# Side-chain substitutions in a minibinder against a VPS28-domain protein

The target is a VPS28-domain-containing protein from Agaricomycetes.

Target sequence: MLARTCDFQIPETGKWVAETTQSFITFMDALRLRMRAKDQLHPILQGLMTNYARFKASKDWEGRSRMVSWLITLNGMKASEELTEEQTRQLLFDVDYAYAEFFRSLSGDSDSKGGAT

Starting minibinder: SSARDRRIRRRVVDALYRVLADEYREEPMFSRDLERRLRREVDAVLRAQGIRASDELKDRIVRELEARLRQ

Co-folded model of the target and the binder:
């Protein structure tokens, strides 16, 4: 089996950042457009969390646990069951919180310098 | 109660497993602190759910989650 090689070099971190950013925005827009059904929201949030969790720093972020908590809530719902309007607003708030946390981590302003010796 | 604890365990394990399974499969050699990392994840999720759980329940959740990840 030939090992695949890629002449085109894409910054892998940049691609993950872009994909994760797009996933956040897509999910928040869906909520703003009043998508509320479990069977619509659960796959999108699951996909977002899969991308989001690839960032090792996310293991320390409060937003991660909030979004996993929403996955737990959605898991307990029937497929066609809808979030209430209050739940939808809270979910949007929690996802926006997680997005802001993610975005701030990209600036590195809280990065403790590990290269100093 | 025991029925409450089983419901909490099932729901937390299922949700965290779905988030973590692909990451673990791609990098199966986590640090030797895998159990500690899973405990932090479980603690954070329970806090976000507003669930108070005994250390025994948390230990069961972590053990079940670790076992599923290693399958």
């Amino acid at each position: 089996m030939l090992a695949r090689t890629c002449d085109f070099q894409i910054p892998e971190t940049g691609k993950w950042v872009a994909e994760t950013t797009q996933s956040f925005i897509t999910f928040m827009d869906a909520l703003r457009l009043r998508m509320r059904a479990k069977d619509q929201l659960h796959p999108i949030l699951q996909g977002l969390m899969t991308n989001y969790a690839r960032f090792k720093a996310s293991k320390d972020w409060e937003g991660r646990s909030r979004m996993v908590s929403w996955l737990i809530t959605l898991n307990g719902m029937k497929a066609s069951e809808e979030l209430t309007e209050e739940q939808t607003r809270q979910l949007l708030f929690d996802v926006d919180y997680a997005y802001a946390e993610f975005f701030r981590s990209l600036s590195g302003d809280s990065d403790s310098k590990g290269g100093a010796t | 109660s025991s029925a409450r604890d089983r419901r909490i365990r099932r729901r937390v394990v299922d949700a965290l497993y779905r988030v973590l399974a692909d990451e673990y499969r791609e990098e199966p050699m986590f640090s030797r602190d895998l159990e500690r990392r899973l405990r932090r994840e479980v603690d954070a999720v329970l806090r976000a759910q507003g669930i108070r759980a005994s250390d025994e329940l948390k230990d069961r959740i972590v053990r079940e989650l670790e076992a599923r990840l290693r399958q």

All structures and binding effects described here are computed predictions, and none has been measured.

## Trial 1: A44→S and Q49→H

Carrying A44→S and Q49→H, the binder is predicted to bind less well than the starting design. Both positions lie on its second helix. A44 only grazes target S65, whereas Q49 hydrogen-bonds to target S69, including its backbone, and rests against I72. The variant has no reliable modelled pose, so its contacts cannot show which substitution is responsible. The starting design remains the current lead.

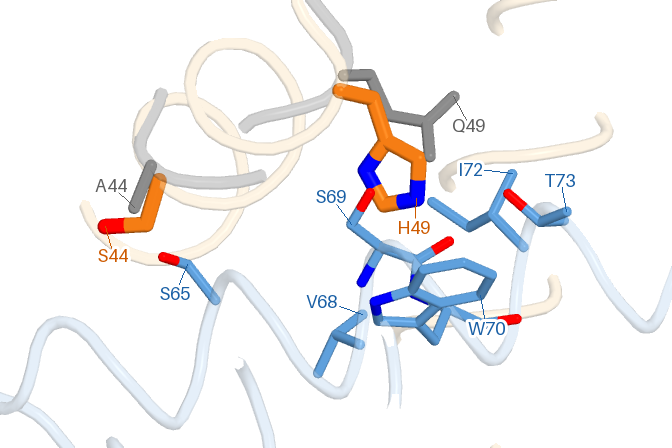
Q49→H and A44→S overlaid on the earlier pose near target S65, S69 and I72, with old side chains gray, new ones orange and target residues blue. Throughout, dashed lines are the polar contacts of just the one model drawn; the discussion ignores those that don't recur across predictions.

## Trial 2: V12→I and R40→V

With V12→I and R40→V, the binder is expected to bind about as well as before. On the first helix, the longer isoleucine turns a glancing contact with target I72 into proper packing. On the second, valine gives up the salt bridge from R40 to target D60. A gain and a loss may cancel, or neither may matter much. Neither substitution is kept.

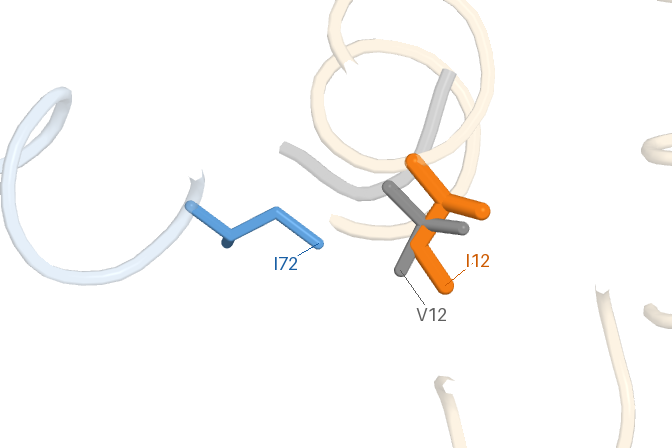
V12→I beside target I72.

## Trial 3: Q49→L

Q49→L is predicted to be roughly neutral for binding relative to the current lead. Leucine still lies against target S69 and I72 but cannot make glutamine's hydrogen bonds. Its nonpolar surface may suit I72 well enough to compensate. The current lead keeps Q49.

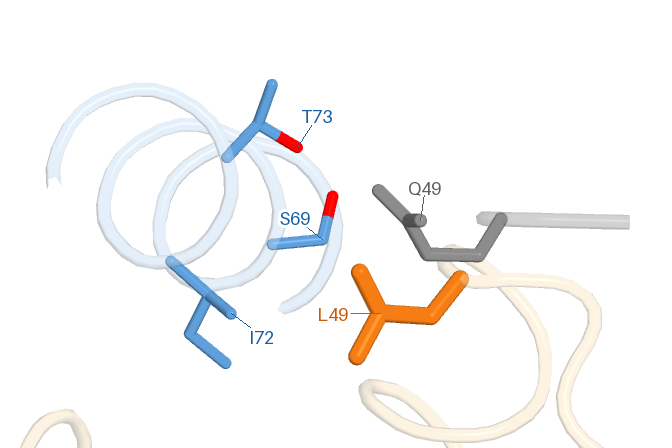
Q49→L with target S69, I72 and T73.

## Trial 4: Q49→R

Incorporating Q49→R is predicted to boost affinity. Arginine preserves the hydrogen bonds to target S69 and the packing against S69 and I72, and adds a hydrogen bond to T73. Its long stem and polar tip plausibly suit a patch where hydroxyl groups flank a hydrophobic residue. This variant becomes the current lead.

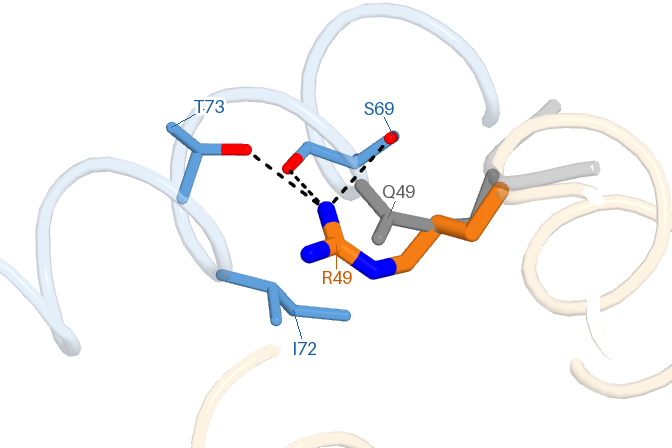
Q49→R with target S69, I72 and T73.

## Trial 5: R11→I and A48→Q

The variant with R11→I and A48→Q is expected to bind less strongly than the current lead. On the first helix, isoleucine leans on target I72 as R11 does. On the second, A48 only skims target S65 and S69, while glutamine settles against R66 and S69. These contacts do not explain the decline, and both substitutions are dropped.

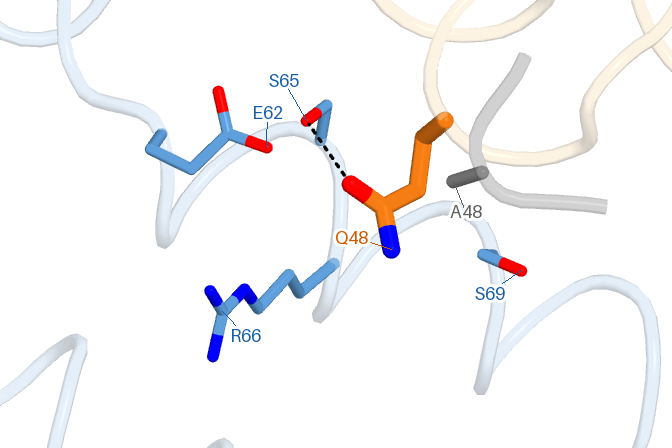
A48→Q among target E62, S65, R66 and S69.

## Trial 6: E23→Q and E41→V

Against the current lead, E23→Q and E41→V are predicted to make a much poorer binder. E23, on the first helix, is only loosely in touch with target A53, R54 and K56. E41, on the second, lies against target W61 and forms a salt bridge with R64. No dependable pose emerges for the variant. Removing negative charge opposite a basic surface is a plausible cause, and the pair is discarded.

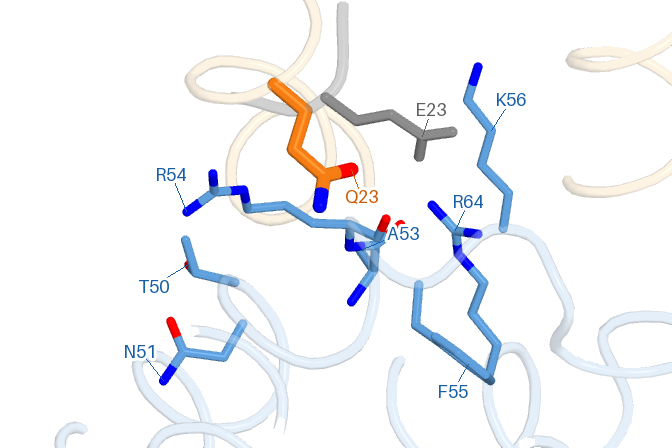
E23→Q overlaid on the earlier pose near target A53, R54, K56 and R64.

## Trial 7: R18→H and E41→Q

Carrying R18→H and E41→Q, the binder is severely impaired in predicted binding. In the current lead, R18 on the first helix rests against target Q46 and hydrogen-bonds to it. The variant cannot be placed with confidence. Glutamine at 41 has nearly the shape of glutamate but no charge to pair with target R64, which suggests that the charge matters, although H18 could also be responsible. Neither is retained.

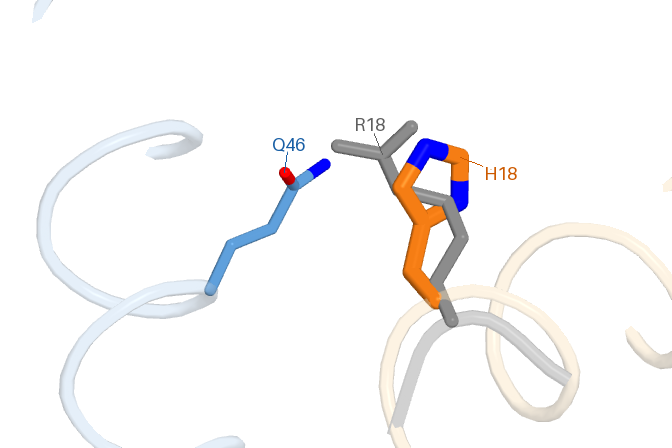
R18→H beside target Q46.

## Trial 8: R49→M

With R49→M, the binder is expected to hold the target less tightly. Methionine maintains the packing against target S69 and I72 but loses the hydrogen bonds to S69 and T73. Like leucine earlier, it supplies only nonpolar contact, which apparently falls short of arginine's combination of packing and hydrogen bonding. R49 stays.

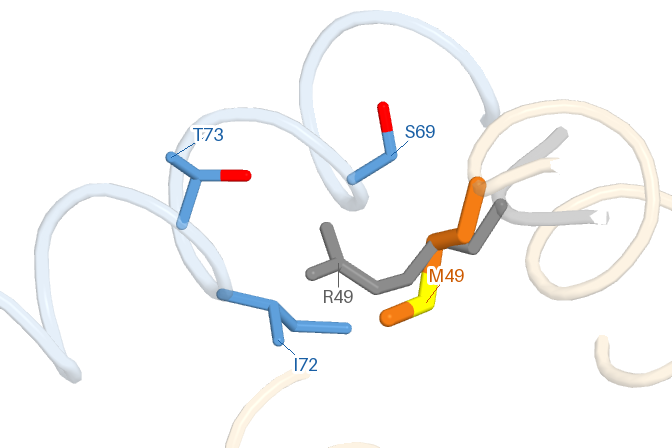
R49→M with target S69, I72 and T73.

## Trial 9: D14→L and L16→A

Together, D14→L and L16→A are predicted to be highly detrimental to binding. Both sit on the first helix, where D14 just brushes target N75 and L16 nestles against V68. The variant's pose is uncertain. Alanine removes most of a hydrophobic side chain that may also support the binder's own fold, but its effect cannot be separated from that of L14. The current lead is unchanged.

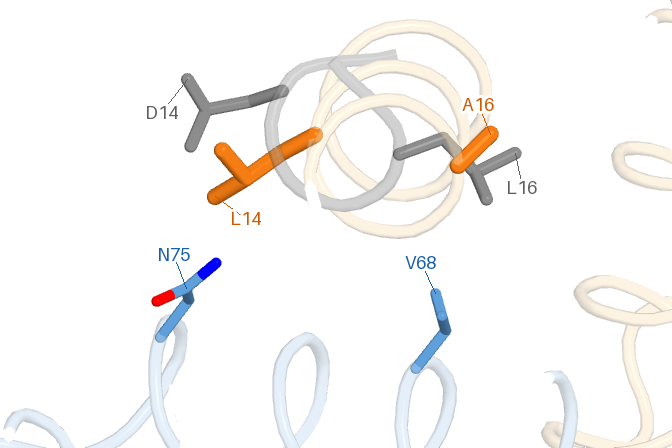
D14→L and L16→A overlaid on the earlier pose near target N75 and V68.

## Trial 10: R18→E and R49→Q

Incorporating R18→E and R49→Q is predicted to reduce affinity. Glutamate still hydrogen-bonds to target Q46 but lacks arginine's packing there, while glutamine reproduces the contacts of R49, including the bond to T73. Elsewhere, binder R37 comes to rest against target K59, and binder E26 loses its salt bridge with R54. Q49 already underperforms arginine in Trial 4, so E18 cannot simply take the blame. Both are set aside.

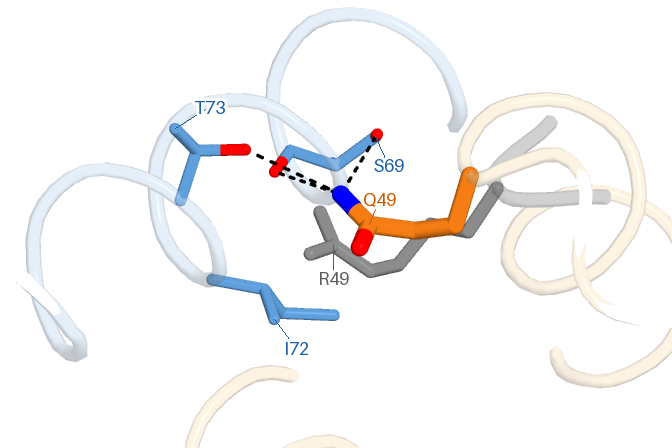
R49→Q with target S69, I72 and T73.

## Trial 11: R11→K and V19→A

The variant with R11→K and V19→A is expected to bind far less strongly. In the current lead, these first-helix positions meet hydrophobic target residues, R11 against I72 and V19 against M49. No trustworthy pose is found after the change. Lysine preserves the charge and much of the length of arginine, so trimming valine is the more suspicious step, though it is not tested alone. Neither is carried forward.

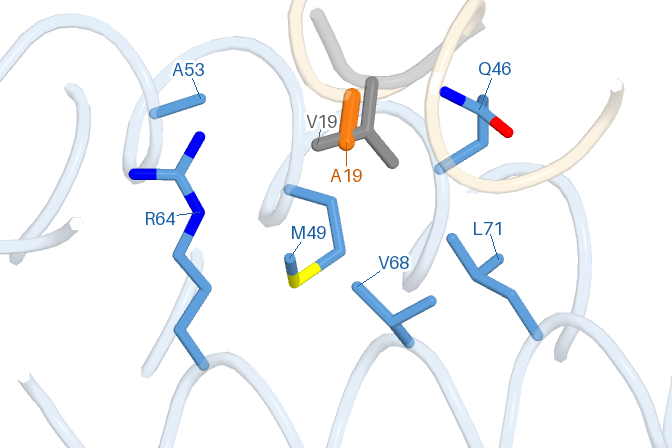
V19→A with target M49, A53, R64, V68 and L71.

## Trial 12: E26→L and E41→Y

Against the current lead, E26→L and E41→Y are predicted to leave a far weaker binder. E26, on the first helix, forms a salt bridge with target R54, as E41 does with R64. Neither replacement can pair with a positive charge, and tyrosine adds considerable bulk near target W61. The variant has no well-defined pose, so these explanations remain inferences. Both glutamates stay.

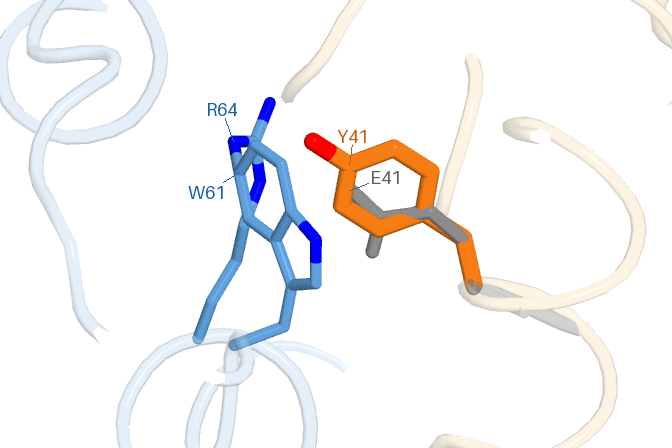
E41→Y overlaid on the earlier pose near target W61 and R64.

## Trial 13: R18→V and A44→L

Carrying R18→V and A44→L, the binder is greatly improved in predicted binding. Valine gives up the hydrogen bond to target Q46 but fits against Q46, M49 and L71, a largely hydrophobic patch that plausibly suits a compact nonpolar group. L44 makes no consistent target contact, although leucine could help through the binder's own packing.

Other contacts shift too. Binder R11 moves from target I72 to N75 and G76, gaining a backbone hydrogen bond to N75, while binder L16 loses contact with V68 and E26 loses its bridge to R54. The contacts point toward V18, but the credit belongs to the pair, which enters the current lead.

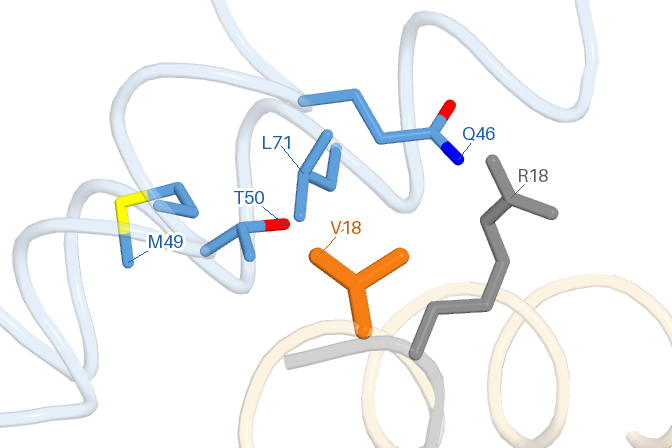
R18→V with target Q46, M49, T50 and L71.

## Trial 14: V19→E and R37→Q

With V19→E and R37→Q, the binder is expected to bind far less avidly. V19 is now surrounded by target M49, A53, R64 and V68, while R37 on the second helix sits near the like charge of R64. The variant yields no convincing pose. Forcing a carboxylate into a mostly nonpolar site may cost more than any repulsion that Q37 relieves. The pair is rejected.

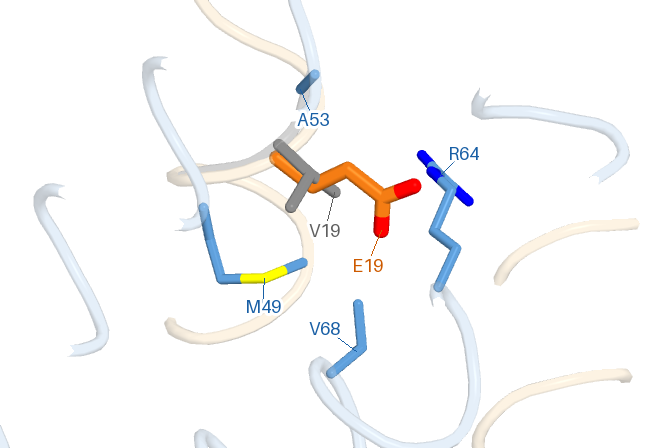
V19→E overlaid on the earlier pose among target M49, A53, R64 and V68.

## Trial 15: A48→V and R49→Q

Relative to the current lead, A48→V with R49→Q is predicted to benefit binding. Valine reaches target S69, where alanine has no lasting contact. Glutamine retains the hydrogen bonds to S69 and T73 and the packing against I72, though it no longer leans on S69. Binder V12, L16 and L44 also settle against target I72, V68 and S65, respectively.

The pair seems to seat both helices more snugly. Since arginine outperforms glutamine in Trial 4, the preference at 49 may depend on its neighbors, or V48 may outweigh a loss. Both substitutions join the current lead.

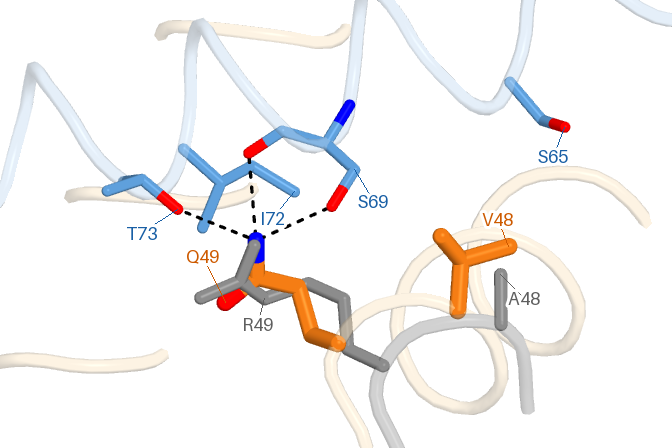
R49→Q and A48→V with target S65, S69, I72 and T73.

## Trial 16: V18→E and E27→F

Incorporating V18→E and E27→F is predicted to reduce affinity sharply. The first substitution puts a charge where valine meets target Q46, M49 and L71. The second removes the salt bridge between the binder's loop and target K56. Either could hurt, and the variant's pose is too uncertain to tell them apart. Neither is adopted.

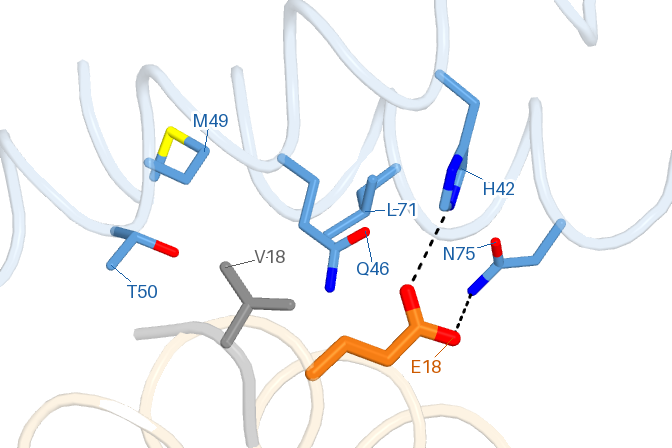
V18→E with target Q46, M49, T50 and L71.

## Trial 17: D22→E and E41→I

The variant with D22→E and E41→I is expected to bind much less strongly. On the first helix, D22 forms a salt bridge with target R54, whereas the longer glutamate lies against T50 and A53 instead. Isoleucine at 41 loses the bridge to R64 and finds no stable contact. Binder E23 takes over pairing with R64, apparently without making up the deficit, and binder V45 and V48 lose their packing against V68 and S69. The current lead stands.

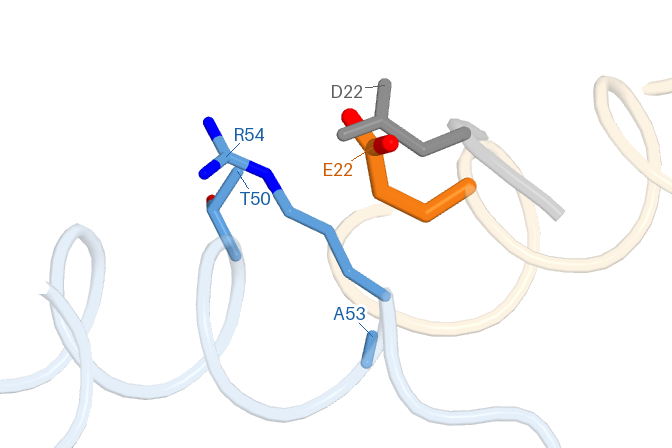
D22→E with target T50, A53 and R54.

## Trial 18: L16→I

Against the current lead, L16→I is predicted to make a much poorer binder. Leucine sits firmly against target V68, which isoleucine scarcely reaches. New contacts from binder R11 to I72 and from Q49 to S69 do not rescue it. The lost contact alone is an incomplete explanation, since Trial 13 improves without it. Isoleucine branches closer to the backbone and may also disturb the helix or its packing. L16 is retained.

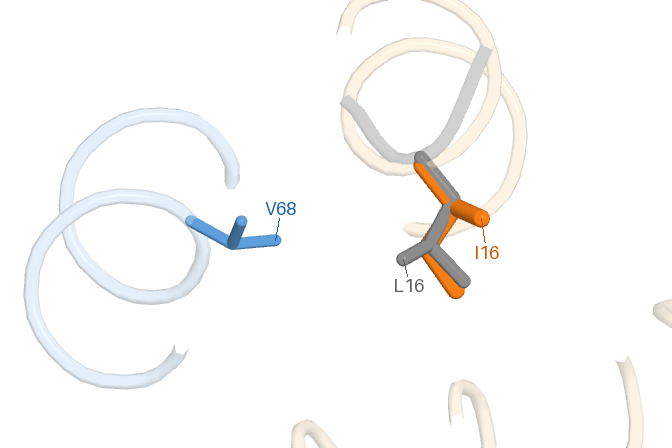
L16→I beside target V68.

## The resulting design

The best design overall comes from Trial 15: SSARDRRIRRRVVDALYVVLADEYREEPMFSRDLERRLRREVDLVLRVQGIRASDELKDRIVRELEARLRQ

It differs from the start by R18→V, A44→L and A48→V, with position 49 back at glutamine. Its interface is modelled with confidence, and its predicted binding is far better than that of the starting design.

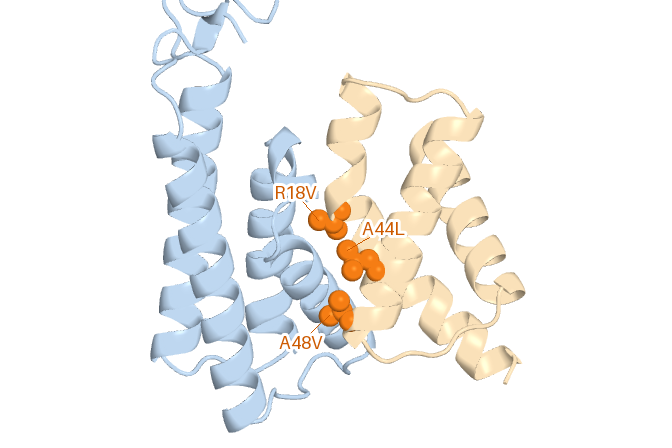
The final complex, with the target pale blue, the binder pale orange and side chains that differ from the start shown as orange spheres.

## What this target wants from a binder

The predictions favor a hydrophobic center spread over both binder helices. On the first, V12, A15, L16, V18 and V19 cover target M49, V68, L71 and I72, with R11 alongside at N75 and G76. On the second, L44, V45 and V48 follow target S65, V68, S69 and I72. Position 49 suits a long polar side chain, glutamine or arginine depending on context, that can lie against I72 and hydrogen-bond to S69 and T73, although leucine matches glutamine in the starting design.

Around this center, the predictions favor acidic residues facing the target's basic ones: D22 with R54, E27 with K56 and E41 with R64. Every variant lacking E41 fares far worse, though each carries a second substitution. The salt bridges from binder E26 and R40 appear more dispensable.

The changes to avoid are removing those favored acids, putting glutamate at 18 or 19, and shrinking 16 or 19, all judged from paired substitutions. The most direct warning is at position 16, where even exchanging leucine for its isomer causes a large predicted loss of binding.